User: The target is the transcriptional antiterminator Rof from Acidiferrobacter.

Target sequence: MDDTYRPIPCAVQDRYERAIITGQPLSLDWSSGDLRLNDRVRILDLETAQGAEYVRFADRHGRIHRVRLDHVRLHDDP

Starting minibinder: SREEELERLDEIVAAMRPAAEEFNAQVAAAKAAGKVEPFDEEQFQRKIREFLKNNPDVAAAYGDPNSLVGRYVRRTLETQPKRTELAIAAQ

Here is the predicted structure of the unmutated complex.
Amino acid sequence: MDDTYRPIPCAVQDRYERAIITGQPLSLDWSSGDLRLNDRVRILDLETAQGAEYVRFADRHGRIHRVRLDHVRLHDDP
Amino acid sequence: SREEELERLDEIVAAMRPAAEEFNAQVAAAKAAGKVEPFDEEQFQRKIREFLKNNPDVAAAYGDPNSLVGRYVRRTLETQPKRTELAIAAQ
């Protein structure tokens, strides 16, 4: 177990920022405890805090999640 | 408008991403070579000022508090020291 955060690549950050501006949903996989979840989500914000980077997003049911970016995988979506 | 924001974002990303990737690659190469040094924030700020001087469209977005594109620019530049420290610490 290693809690050291590693920053995401610039290209990935740019995709999140574009989605925030456009409101276009993105397909994400993320971890919650031992569970791996996935959904088509609306990106709300990116945040740098507490030595890491986080994404805030709303899932298809409107629930708000805040997940550390190294626990998230963004699918390729042309 | 949304279309104008997207065009401006694409232009700004095209101006910023290559420089950001080159900087991150230099940090990664130094780390691989065993030449890791503490992050020098003053040197980074000088590099930011030089970049903005040479990229006036980025500088205009940086100074615009009401622009979503400006949010991208400010977040990218202002969080980079912490991101670099995290990358150095990671491996």
């Amino acid at each position: 177990m290693d809690d050291t955060y590693r920053p995401i690549p610039c290209a990935v950050q740019d995709r999140y920022e574009r989605a925030i501006i456009t409101g276009q949903p993105l397909s994400l996989d993320w971890s919650s405890g031992d569970l791996r979840l996935n959904d088509r989500v609306r990106i709300l914000d990116l945040e740098t805090a507490q030595g890491a980077e986080y994404v805030r997003f709303a899932d298809r049911h409107g629930r708000i999640h805040r997940v550390r970016l190294d626990h998230v995988r963004l699918h390729d979506d042309p | 408008s949304r279309e104008e924001e997207l065009e401006r974002l694409d232009e700004i990303v095209a101006a910023m991403r290559p420089a950001a990737e080159e900087f991150n690659a230099q940090v990664a190469a130094a780390k691989a070579a065993g030449k890791v040094e503490p992050f020098d924030e003053e040197q980074f700020q000088r590099k930011i000022r030089e970049f903005l001087k040479n990229n006036p469209d980025v500088a205009a977005a940086y100074g615009d508090p009401n622009s979503l594109v400006g949010r991208y620019v400010r977040r990218t530049l202002e969080t980079q020291p912490k991101r670099t420290e995290l990358a150095i610490a990671a491996q």

All structures and binding effects discussed here are computed, not measured.

Is the binder variant with Leu9 to Glu and Arg71 to Phe worth pursuing?

Model: No, it is predicted to bind worse. Leu9, in helix 1, rests against the target's Arg18, while Arg71, in helix 4, has no stable partner. The variant cannot be placed reliably, so neither substitution can be singled out.

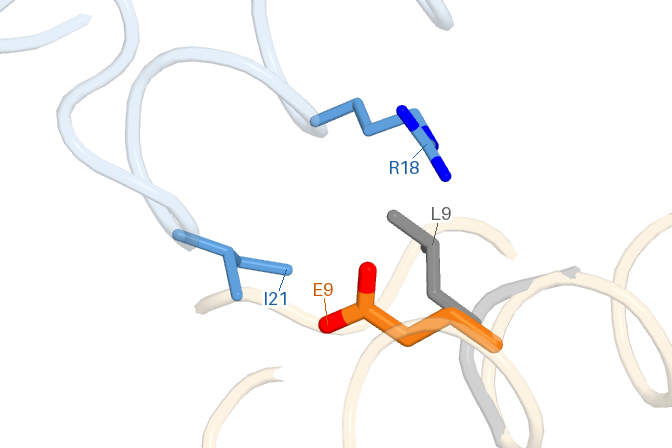
Leu9 to Glu, overlaid on the parent's pose near target Arg18 and Ile21, with the old side chain gray, the new one orange and target residues blue. In every panel, a dashed line is a polar contact in that particular model; a bond that most other predictions lack is treated as absent in the text.

User: Does Arg75 to Phe leave binding unchanged?

Model: No, predicted binding goes down, and the pose is uncertain. From helix 4, Arg75 forms salt bridges with the target's Glu17 and Asp45 and hydrogen-bonds to its Leu46 backbone. An uncharged ring can do neither, which probably explains the loss.

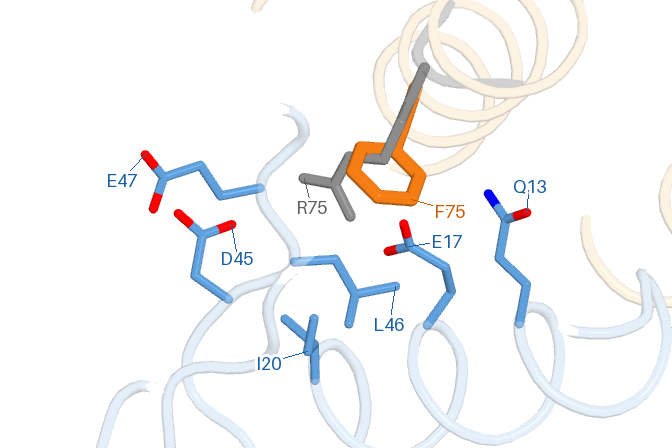
Arg75 to Phe, overlaid on the parent's pose near target Glu17, Asp45 and Leu46.

User: Do Leu6 to Tyr and Glu21 to Ile together strengthen the binder's hold?

Model: No, modelled binding gets weaker. Both sit in helix 1, where Leu6 grazes the target's Arg18 and Thr22, and Glu21 lies against its Cys10. With no dependable pose for the variant, the cause is unclear.

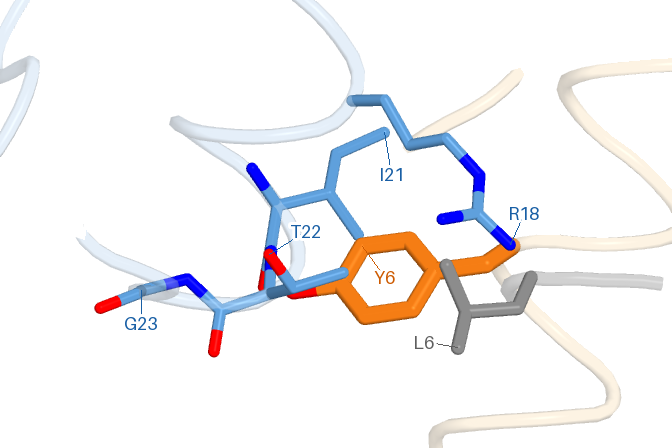
Leu6 to Tyr, overlaid on the parent's pose near target Arg18, Ile21 and Thr22.

User: Is Glu21 to Met, on its own, worth pursuing?

Model: No, it is expected to bind worse, again without a trustworthy pose. Methionine might seem a natural neighbor for the target's Cys10, but hydrophobicity apparently cannot replace what glutamate provides.

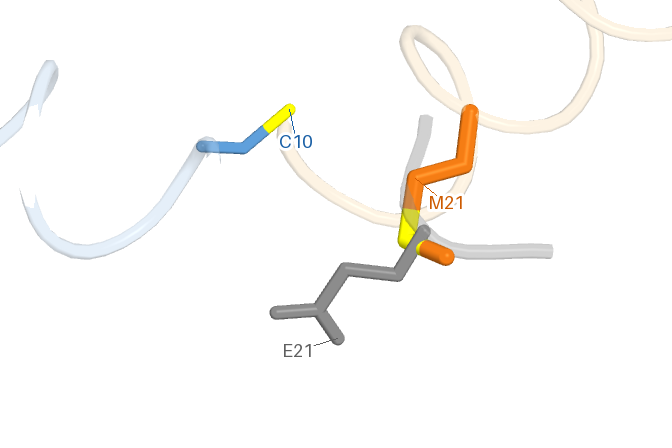
Glu21 to Met beside target Cys10.

User: Does Thr79 to Ser leave binding unchanged?

Model: No, predicted binding goes up. Thr79, in helix 4, has no lasting contact, whereas serine hydrogen-bonds to the target's Gln13. The binder's Arg71 and Arg75 also gain packing against target Ile21 and Ile20, respectively. Dropping a methyl group may let the helix settle better. This variant becomes the parent.

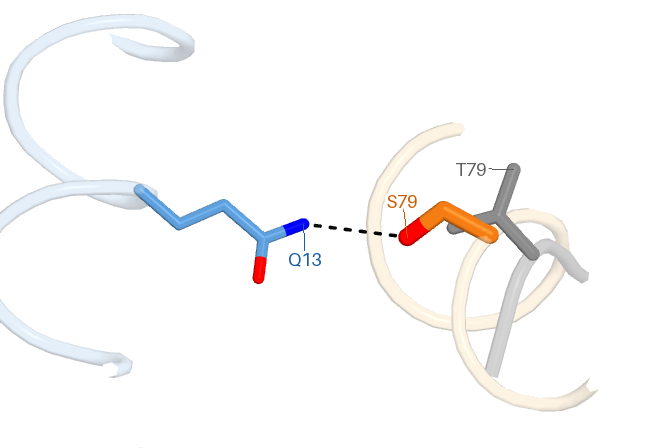
Thr79 to Ser near target Gln13, with the old binder overlaid on the new pose.

User: Does Arg2 to Leu strengthen the hold?

Model: No, computed binding weakens. Arg2, at the start of helix 1, hydrogen-bonds to the backbone of the target's Thr22. Leucine's side chain cannot, and the binder's Leu6 also loses touch with Thr22, suggesting that arginine tethers this end.

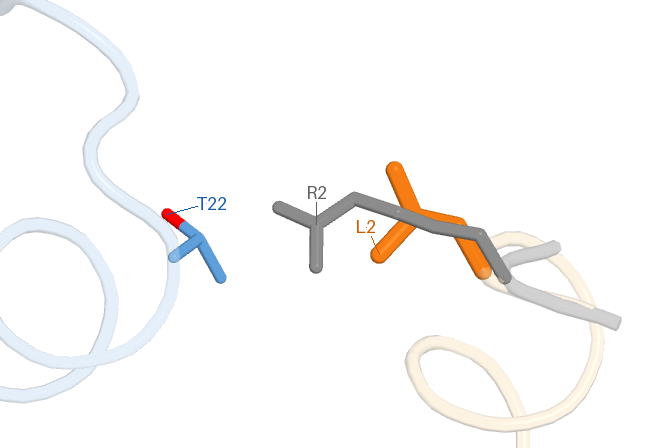
Arg2 to Leu beside target Thr22.

User: Is Arg75 to Pro worth pursuing?

Model: No, it is predicted to bind far worse, with no reliable pose. Like phenylalanine, proline cannot form the salt bridges to target Glu17 and Asp45. It also lacks a backbone amide hydrogen and may distort helix 4.

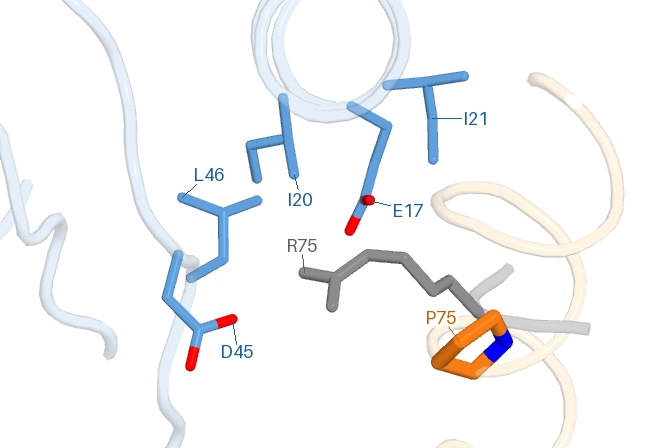
Arg75 to Pro, overlaid on the parent's pose near target Glu17, Ile20 and Asp45.

User: Does Tyr72 to Val leave binding unchanged?

Model: No, modelled binding drops sharply, and the pose is doubtful. Tyr72, in helix 4, hydrogen-bonds to the target's Asp14 and leans on its Glu17. Valine is probably too short to fill the space the ring occupies.

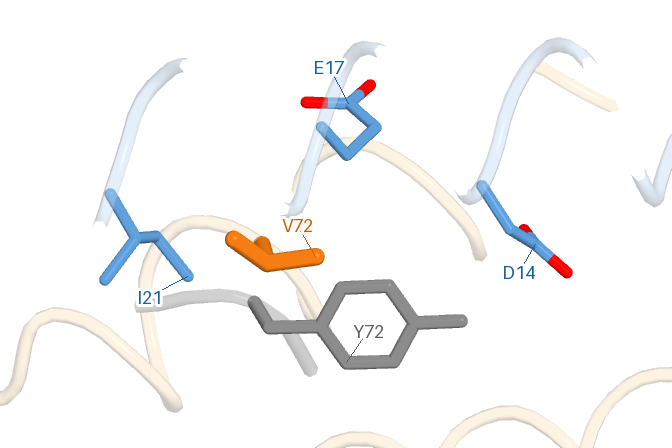
Tyr72 to Val near target Asp14, Glu17 and Ile21.

User: Do Asp10 to Tyr and Gln91 to Glu strengthen the hold?

Model: No, predicted binding gets weaker. In helix 1, Asp10's salt bridge with target Arg18 gives way to a glancing tyrosine contact, and the binder's Arg17 ends up near that like charge. At the binder's tail, Gln91 touches target Met1 and makes a backbone hydrogen bond to Arg6, while glutamate only brushes Thr4 and Arg6. Either substitution could be responsible.

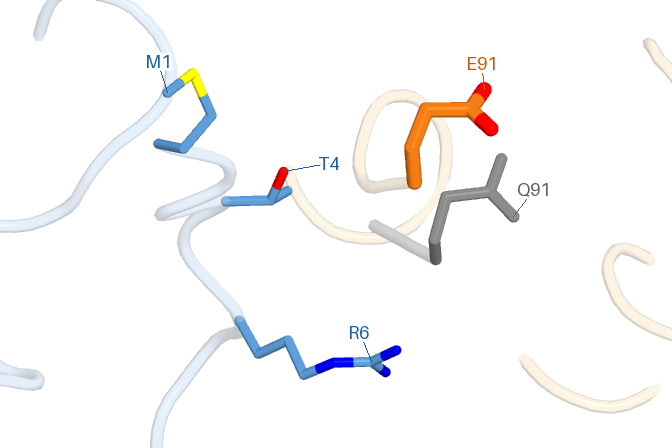
Gln91 to Glu near target Met1, Thr4 and Arg6.

User: Is Glu21 to Arg worth pursuing?

Model: No, it is expected to bind worse. The contact with target Cys10 disappears, and the binder's Val13 and Arg17 lose their packing on target Asp14 and Ala11, despite gains elsewhere. Every replacement so far removes a negative charge, so that charge may help position helix 1.

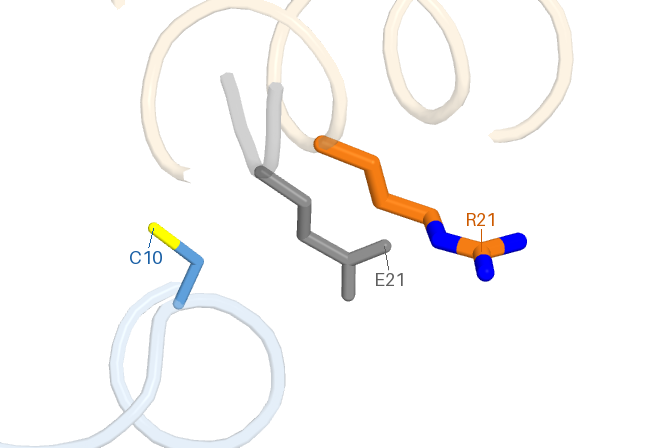
Glu21 to Arg beside target Cys10.

User: Does Leu68 to Phe leave binding unchanged?

Model: No, computed binding goes down. Either side chain reaches the target's Ile21 from helix 4, but with phenylalanine, the binder's Arg71 and Arg75 lose their packing on target Ile21 and Ile20. The larger ring may hold the helix away.

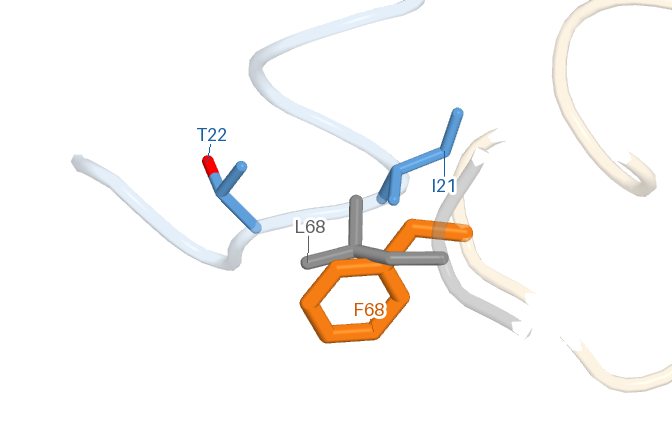
Leu68 to Phe near target Ile21 and Thr22.

User: Do Leu9 to Phe and Arg83 to Lys strengthen the hold?

Model: No, predicted binding weakens. Phe9 extends leucine's contact with target Arg18 to Glu17 and Ile21. In helix 4, Lys83 keeps the salt bridge to target Glu53 but loses arginine's hydrogen bonds to Gln13 and the Ile8 backbone. Those bonds may outweigh the added packing, though other contacts shift too and neither substitution is tested alone.

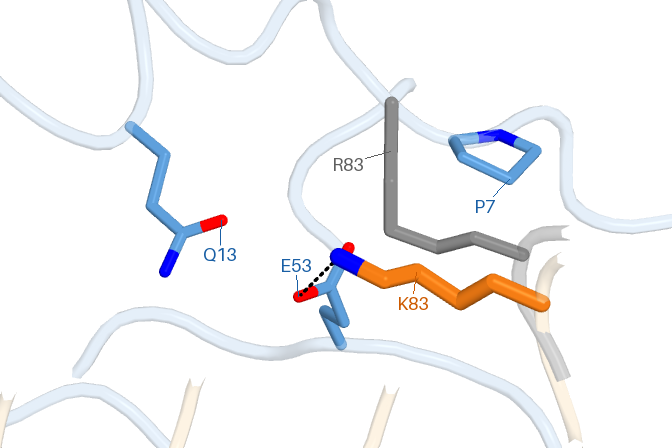
Arg83 to Lys near target Pro7, Gln13 and Glu53, with the old binder overlaid on the new pose.

User: Is the variant with Asn66 to Gly and Tyr72 to Phe worth pursuing?

Model: Yes, it is predicted to bind better, and it becomes the parent. Loop position 66 has no consistent target contact before or after. Phe72 gives up the hydrogen bond to target Asp14 but packs against Asp14, Glu17 and Ile21. Given the valine result, the ring seems to matter more than the hydroxyl, although the glycine may also contribute.

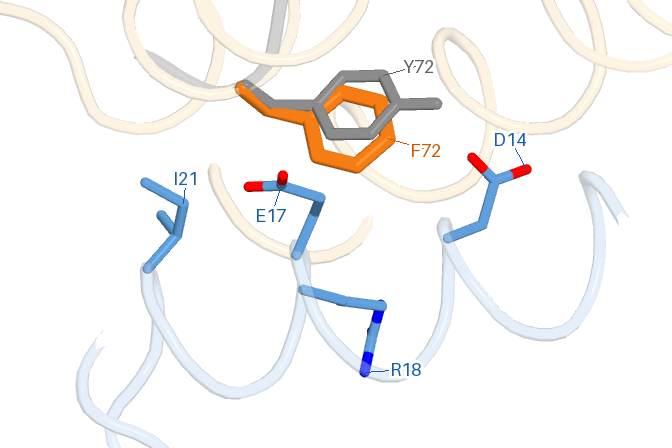
Tyr72 to Phe among target Asp14, Glu17, Arg18 and Ile21.

User: Does Ala20 to Pro leave binding unchanged?

Model: No, modelled binding falls steeply, leaving no convincing pose. Ala20 only skims the target's Cys10, so the likelier cause is proline disturbing helix 1.

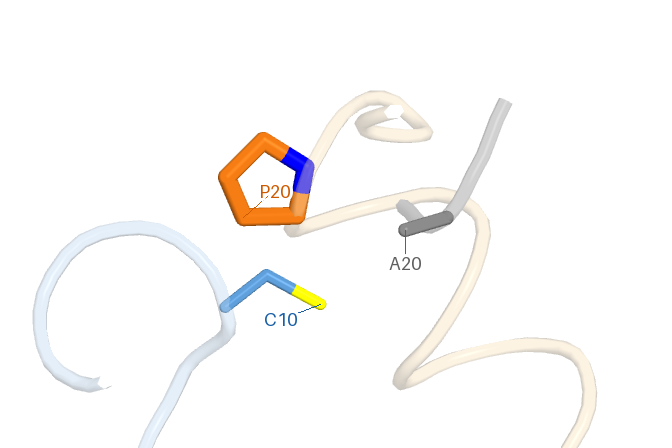
Ala20 to Pro, overlaid on the parent's pose near target Cys10.

User: Does Arg71 to Tyr strengthen the hold?

Model: No, predicted binding gets much weaker, and the placement is uncertain. The parent's Arg71 lies against target Ile21. A rigid ring may fit poorly where a flexible, charged chain sits, which is consistent with the first round's phenylalanine.

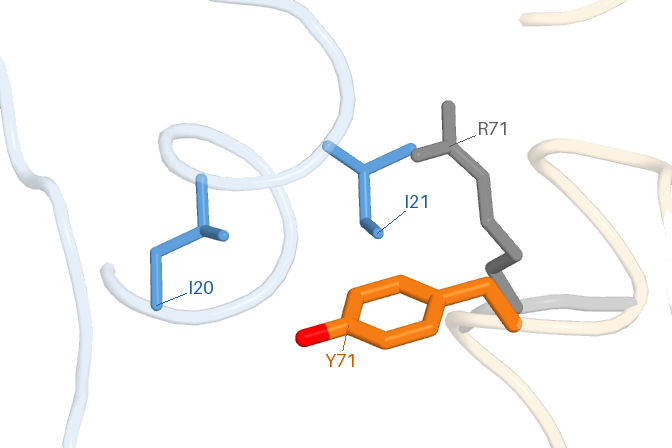
Arg71 to Tyr, overlaid on the parent's pose near target Ile20 and Ile21.

User: Is Asp57 to Gln worth pursuing?

Model: Not for binding, which is predicted to stay about the same. This helix 3 position makes no persistent target contact with either side chain, and the parent keeps aspartate.

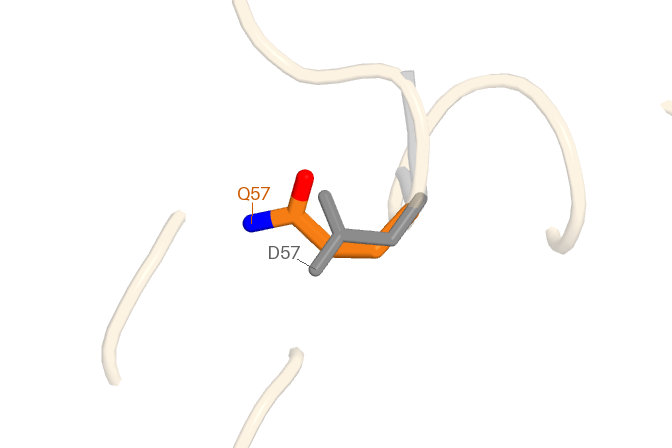
Asp57 to Gln, with no target residue close enough to draw.

User: Do Val13 to Ile and Gln80 to Ala leave binding unchanged?

Model: No, computed binding goes up, and both carry forward. In helix 1, Ile13 keeps valine's packing on target Asp14 and also reaches Arg18, which the binder's Leu9 no longer touches. In helix 4, Ala80 loses glutamine's hydrogen bond to target Gln13, and Ser79's bond to it goes too, while the binder's Arg83 gains packing on target Glu53. Better packing may compensate for the lost bonds, but the credit cannot be divided.

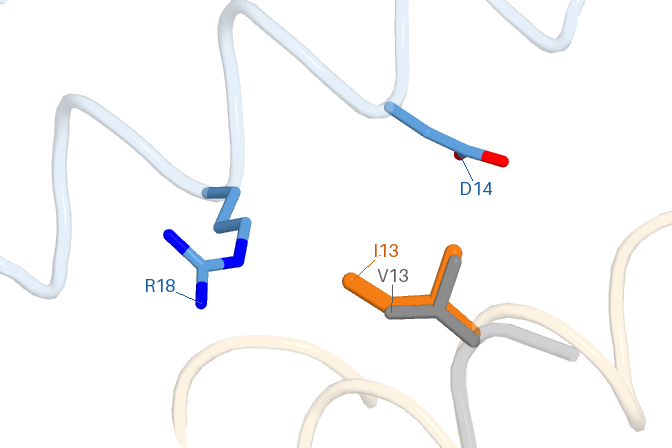
Val13 to Ile beside target Asp14 and Arg18.

User: Which design comes out best, and what does this target want?

Model: The best combines Val13 to Ile, Asn66 to Gly, Tyr72 to Phe, Thr79 to Ser and Gln80 to Ala. It is predicted to bind far better than the starting design, with a confidently modelled interface.

Final sequence: SREEELERLDEIIAAMRPAAEEFNAQVAAAKAAGKVEPFDEEQFQRKIREFLKNNPDVAAAYGDPGSLVGRFVRRTLESAPKRTELAIAAQ

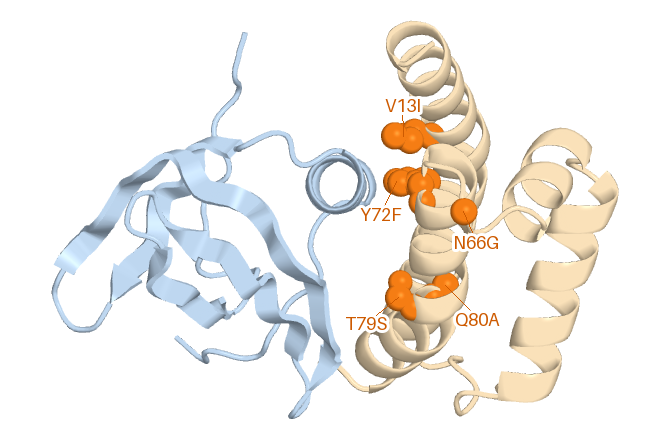
The final complex, with the target pale blue, the binder pale orange and side chains that differ from the start as orange spheres.

The predictions favor a binder whose helices 1 and 4 meet the target's helical face with complementary charges. Binder Arg75 pairs with target Glu17 and Asp45, Arg83 with Glu53, Arg17 with Asp14, and Asp10 with Arg18. Arginine is also favored at binder position 2, bonding to the target's Thr22 backbone, and glutamate at 21, beside its Cys10.

Packing needs side chains of the right size. The target's Ile21 takes the binder's Leu9, Leu68, Arg71 and Phe72, while its Asp14 and Arg18 take Ile13. Binder Leu86 covers a patch around target Tyr5, Gly51 and Ala52, though it is never varied. Serine suits binder position 79, even once its hydrogen bond is gone.

The predictions argue against proline at binder positions 20 and 75, aromatic rings at 68, 71 and 75, shrinking the ring at 72 to valine, and trading the charged residues at 2, 21 and 75 for hydrophobic ones.